The starting design is a 94-residue minibinder that finds no reliable position on its target, an Apple domain-containing protein from an unclassified Rotaria.

The target sequence, which may be one domain of that protein, is: MMMLLMVDSEFQYLNLSSQPLATNTVTNIRQCQMMCVIQEQCRTINFHESTNQCELFADTPGNGGVISTRFGTKAMVTIDGTRIPAG

The starting binder is: MKEEEVELKLTIEEFEELLKLLKEKYGDKVADKIKEVFEKNKGKFKGFTVEFSKDGNPPPSPNPNQLEFDFYGPDDDDPGLVFLIRLWPDEEEE

Here is the predicted structure of the unmutated complex.
């Protein structure tokens, strides 16, 4: 799986009623990526460096949400065709 | 803002963290299957990846030396989840 890393960025749903697939405390962004790979629906993550919070999302920027600037947060989005099933 | 492509390629040291995550998400059956593959192939790779597939159709491997293993999820008769394990060979080719 390949992901696009966006530094100082946060994925946000456009729809206020939408919720992440999961929110977990992790020790680093690698663990956040691992949580995404093991969750079949995961397409986007936020990793908040100050709180070590990892948020998983089923949607991508432009398909239900947007990327906003947020210092101290890293967003990662799966690259089409690198997640199974090929997509 | 800078964008960077990042591959998730696990080291052997990261293996235990992956097992912990799999156990929390999918239970002991999935985690034990992954551990069995790792132990059976120990010493043949520098790292590995684990991916899910809903329909069990993995993309073609770009590296012919990668080993691929398919598992059904926590229940072997549930075809809705397939785990794909790809082993990264040692970099002797480099």
């Amino acid at each position: 799986m390949m992901m696009l890393l966006m530094v100082d960025s946060e994925f946000q749903y456009l729809n206020l009623s939408s919720q992440p697939l999961a929110t977990n405390t992790v020790t680093n962004i690698r663990q956040c990526q691992m949580m995404c790979v093991i969750q079949e629906q995961c397409r986007t993550i936020n990793f908040h460096e100050s709180t070590n919070q990892c948020e998983l999302f089923a949607d991508t920027p432009g398909n239900g949400g947007v990327i906003s600037t947020r210092f101290g947060t890293k967003a990662m989005v799966t690259i089409d065709g690198t997640r199974i099933p090929a997509g | 803002m800078k964008e960077e492509e990042v591959e998730l390629k696990l080291t052997i040291e990261e293996f235990e963290e992956l097992l912990k995550l799999l156990k929390e998400k999918y239970g002991d059956k999935v985690a034990d299957k992954i551990k069995e593959v790792f132990e059976k192939n120990k010493g043949k790779f520098k790292g590995f990846t684990v991916e899910f597939s809903k329909d069990g159709n993995p993309p073609p491997s770009p590296n012919p030396n990668q080993l691929e293993f398919d598992f059904y999820g926590p229940d072997d008769d549930d075809p809705g989840l397939v785990f794909l394990i790809r082993l990264w060979p040692d970099e002797e080719e480099e």

All structures and changes in binding described here are computed predictions, and none has been checked by experiment.

The first mutant changes binder glutamate 4 to aspartate and lysine 54 to glutamate, and predicted affinity falls. One mutation shortens an acidic side chain in the first strand, and the other reverses a loop charge. Without a dependable pose, no contact explains the loss.

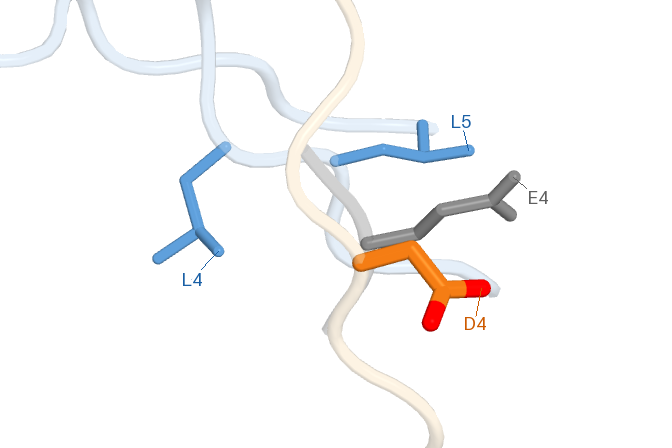
Glutamate 4 to aspartate is shown near target Leu4 and Leu5, with the old side chain gray, the new one orange and target residues blue. Dashes in these pictures mark polar contacts in a single prediction; only those that persist from model to model count as bonds in the text.

Changing leucine 8 to alanine and leucine 10 to serine also gives a predicted loss against the start. Both mutations remove hydrophobic bulk from the loop after the first strand, a possible cause, although the binder's placement remains uncertain.

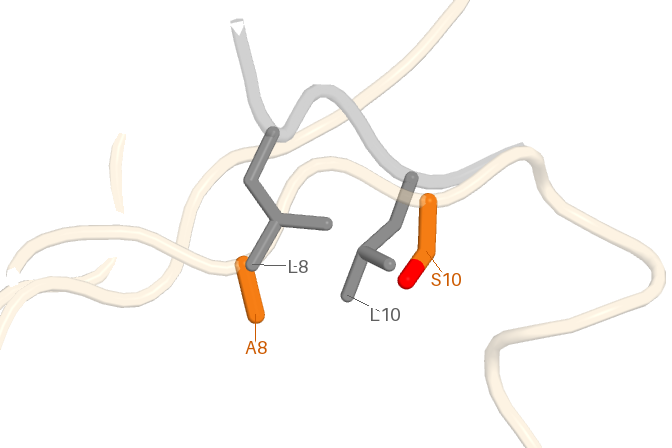
Leucine 8 to alanine and leucine 10 to serine are shown with the old binder laid onto the new pose and no target residue close enough to draw.

With glutamate 14 to leucine and tyrosine 26 to leucine, the design is predicted to bind more weakly. The first helix gives up a charge and an aromatic ring, but their effects cannot be separated.

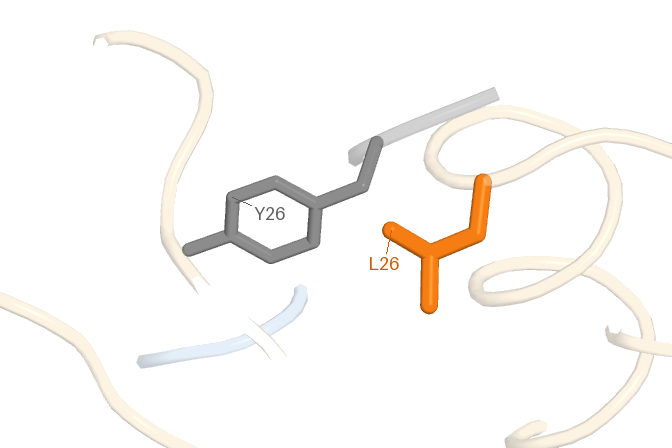
Tyrosine 26 to leucine is shown with the old binder overlaid on the new pose and no target residue nearby.

Mutating glutamate 7 to proline leaves predicted affinity about the same. Proline usually suits a strand poorly, but there may be little organized binding to disrupt. The start remains the running best.

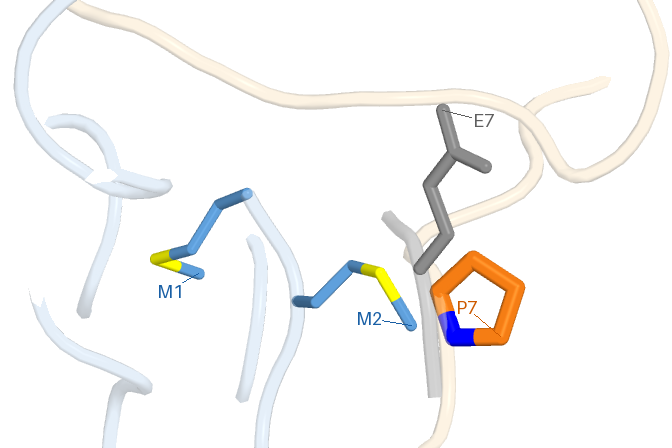
Glutamate 7 to proline appears beside target Met1 and Met2.

Glutamate 3 to isoleucine, together with glutamate 7 to isoleucine, makes a poorer predicted binder. Isoleucine generally favors strands, yet trading these first-strand charges for hydrocarbon yields no settled pose.

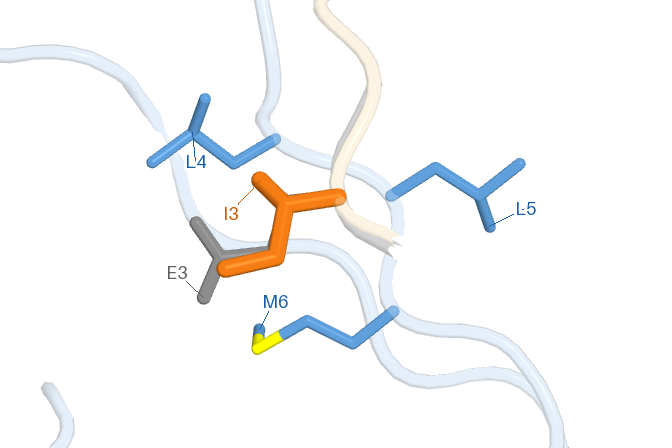
Glutamate 3 to isoleucine is drawn with target Leu4, Leu5 and Met6.

In the second strand, glutamate 51 to leucine makes little predicted difference. The side chain loses its charge, the binder's position stays undefined, and the mutation is not kept.

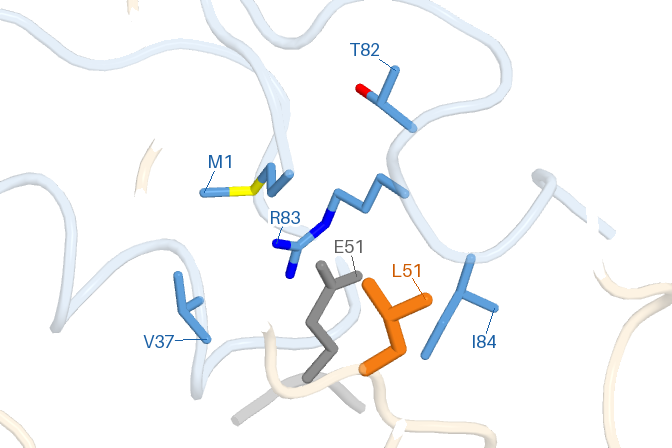
Glutamate 51 to leucine is shown among target Met1, Val37, Thr82, Arg83 and Ile84.

Leucine 84 to phenylalanine, in the binder's fourth strand, likewise leaves predicted affinity level. The larger aromatic side chain does not establish a reliable interface.

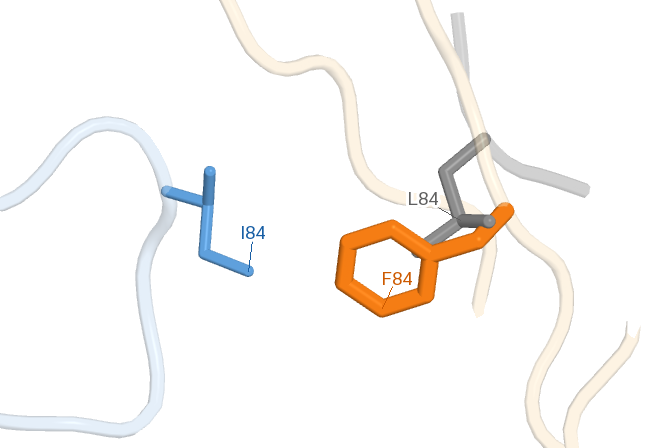
The binder's leucine 84 to phenylalanine mutation appears beside target Ile84.

Combining tyrosine 26 to lysine with phenylalanine 52 to proline brings a predicted loss. Aromatic rings disappear from the first helix and second strand, and proline may distort that strand, but there are no trustworthy contacts to compare.

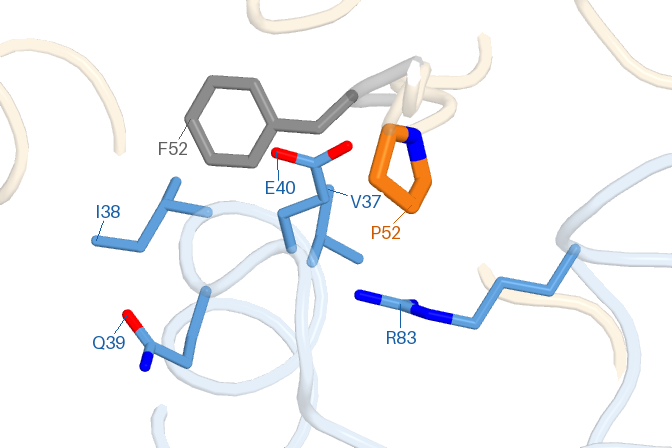
Phenylalanine 52 to proline is drawn with target Val37, Ile38, Gln39, Glu40 and Arg83.

When glutamate 4 to tyrosine is paired with glutamate 5 to serine, predicted affinity falls. The first strand becomes less acidic, though the unresolved pose leaves the cause open.

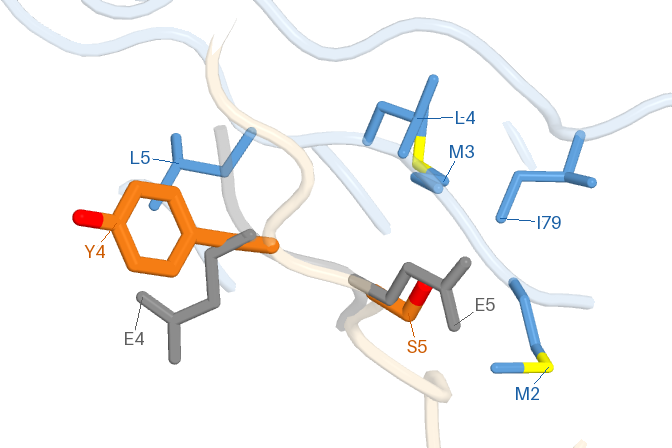
Glutamate 4 to tyrosine and glutamate 5 to serine are shown with target Met2, Met3, Leu4, Leu5 and Ile79.

The mutant carrying glutamate 5 to aspartate and glutamate 14 to methionine is predicted to bind more weakly. It shortens a strand side chain and removes a helix charge, again without a definite placement. The start is still the running best.

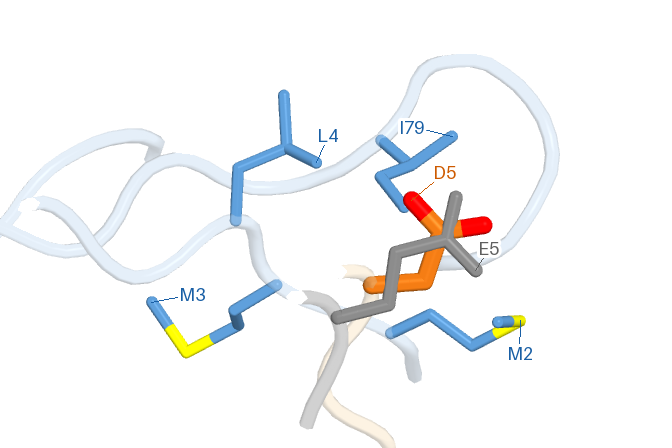
Glutamate 5 to aspartate appears with target Met2, Met3, Leu4 and Ile79.

Changing proline 60 to tyrosine produces a large predicted gain, and the binder now takes up a defined pose. The new loop residue, Tyr60, makes no consistent contact with the target, so direct interactions do not explain the result. Removing proline's backbone constraint may let the loop adopt a more suitable shape. This mutant becomes the running best, and Tyr60 is carried forward.

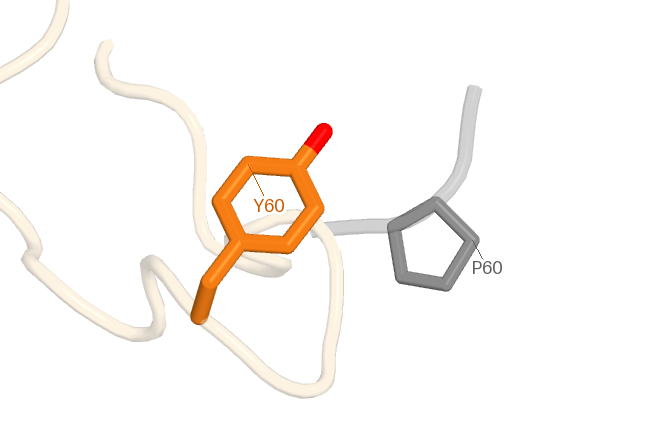
Proline 60 to tyrosine is shown with the old binder superimposed on the new pose and no target residue within drawing distance.

On this background, glutamate 51 to glutamine with phenylalanine 52 to proline causes a large predicted loss. Binder Glu51 rests against target Met1, whereas glutamine only grazes Met1, Val37 and Arg83. The binder's Phe52 ring lies across target Ile38, Gln39 and Glu40, where a helix runs into a loop, while proline meets Val37 and Glu40 instead. A new contact between binder Val6 and target Met76 evidently does not compensate.

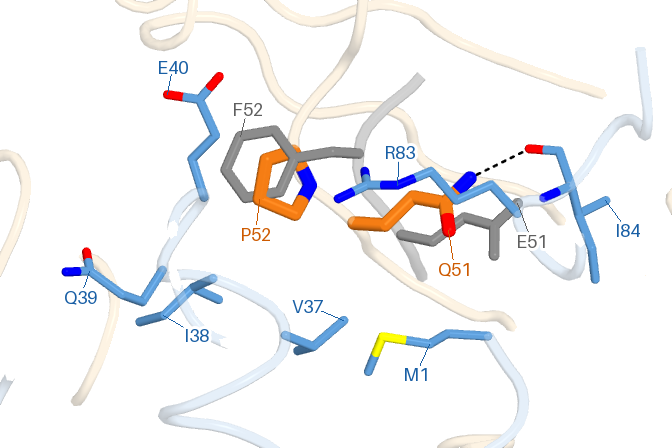
Glutamate 51 to glutamine and phenylalanine 52 to proline are drawn with target Met1, Val37, Ile38, Gln39, Glu40, Arg83 and Ile84.

With phenylalanine 52 to isoleucine alone, predicted affinity falls sharply against the running best. Isoleucine keeps the contact with target Glu40 but loses Ile38 and Gln39, and binder Leu18 leaves target Met34. The loss comes even though binder Glu51 gains a salt bridge to target Arg83 and binder Val6 reaches target Met76. Hydrophobicity alone seems insufficient at position 52, where the ring's reach and flat shape probably matter.

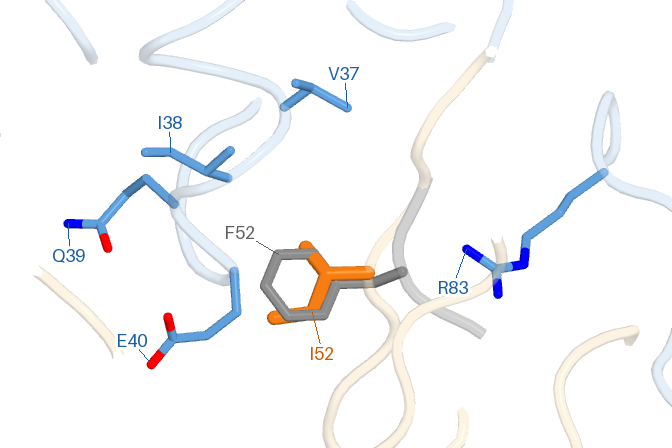
Phenylalanine 52 to isoleucine is shown with target Val37, Ile38, Gln39, Glu40 and Arg83.

Phenylalanine 52 to proline by itself also makes a poorer predicted binder. Proline touches target Ile38 and Glu40 but not Gln39, and binder Val6 again meets target Met76. Keeping Ile38 may be why it costs less than isoleucine. The loss is also smaller than when glutamine 51 accompanies it, suggesting that the glutamine does harm of its own, at least beside proline.

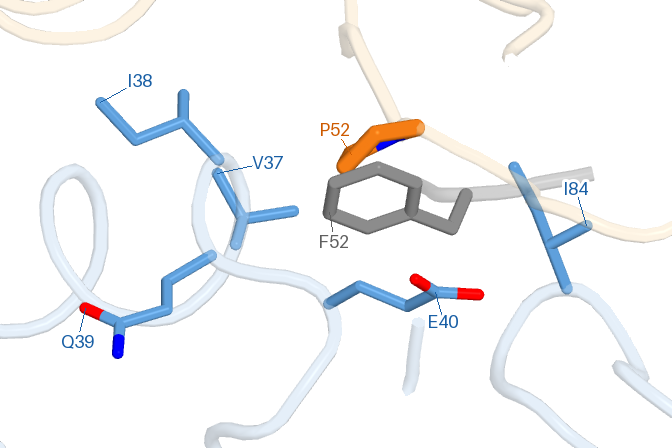
Phenylalanine 52 to proline appears with target Val37, Ile38, Gln39, Glu40 and Ile84.

The next mutant changes binder methionine 1 to asparagine and leucine 10 to phenylalanine, and it is predicted to bind more tightly. The methionine lies against target Ser9 and Ile67, while asparagine has no lasting partner. Binder Leu10 touches only target Met34, but Phe10 spreads along the target helix over Arg30, Met34 and Val37. Nearby, binder Val6 shifts from target Leu5 to Met76, and binder Leu8 from target Val37 to Met3. Binder Glu51 also forms a salt bridge with target Arg83.

A broad ring suits methionine, valine and the aliphatic stem of arginine, so Phe10 is a plausible contributor, but neither mutation is tested alone. Both join Tyr60 in the new running best.

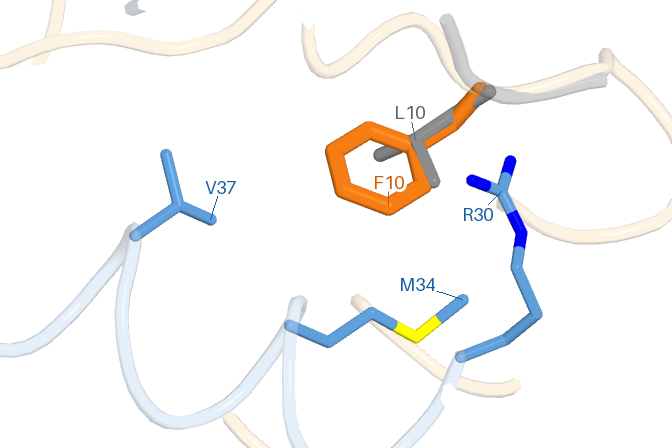
Leucine 10 to phenylalanine is drawn with target Arg30, Met34 and Val37.

Adding tyrosine 26 to leucine and phenylalanine 52 to proline gives a large predicted loss. Binder Tyr26 hydrogen-bonds to the backbone of target Ile38, whereas leucine has no hydroxyl and holds no steady contact. Proline gives up target Ile38 and Gln39 and sits against Glu40 and Arg83, and the salt bridge from binder Glu51 disappears. Binder Val6 and Leu18 pick up target Leu5 and Ile38, respectively, apparently too little to compensate. Both mutations probably loosen the hold on the end of the target helix, though their shares are unknown.

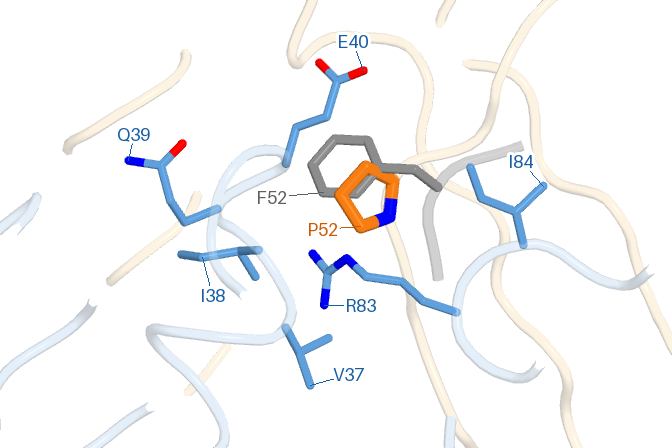
Phenylalanine 52 to proline is shown among target Val37, Ile38, Gln39, Glu40, Arg83 and Ile84.

The best design overall carries methionine 1 to asparagine, leucine 10 to phenylalanine and proline 60 to tyrosine. It is a far better predicted binder than the start, with a confidently modelled interface.

Its sequence is: NKEEEVELKFTIEEFEELLKLLKEKYGDKVADKIKEVFEKNKGKFKGFTVEFSKDGNPPYSPNPNQLEFDFYGPDDDDPGLVFLIRLWPDEEEE

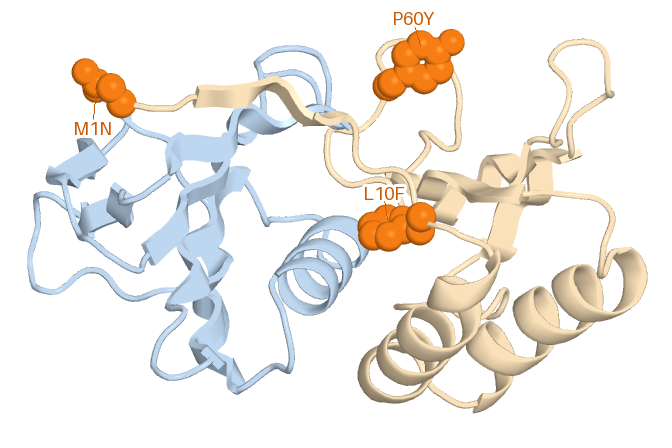
The final complex shows the target in pale blue and the binder in pale orange, with side chains that differ from the start as orange spheres.

For this target, the predictions favor a binder that pairs with the N-terminal strand and covers the neighboring helix. Binder Lys2, Glu4, Val6 and Leu8 make backbone hydrogen bonds with target Val7, Leu5, Met3 and Met1, respectively. Hydrophobic binder residues Phe10, Leu18, Leu21, Leu22 and Val50 cover the helical patch of target Met34, Met35, Val37 and Ile38. Polar groups border that patch: binder Glu14 and Glu51 form salt bridges with target Arg30 and Arg83, while binder Glu17 and Tyr26 hydrogen-bond to target Gln31 and the Ile38 backbone.

In the binder, the predictions most directly favor phenylalanine at position 52 and tyrosine over proline at 60, even though the latter has no steady target contact. With less certainty, because the evidence comes from paired mutations, they favor an aromatic ring at 10 alongside asparagine at 1, a hydrogen-bonding tyrosine at 26 and an acid at 51. They disfavor isoleucine or proline at 52, and more generally changes that give up the hold on target Ile38 and Gln39, even when new contacts appear elsewhere.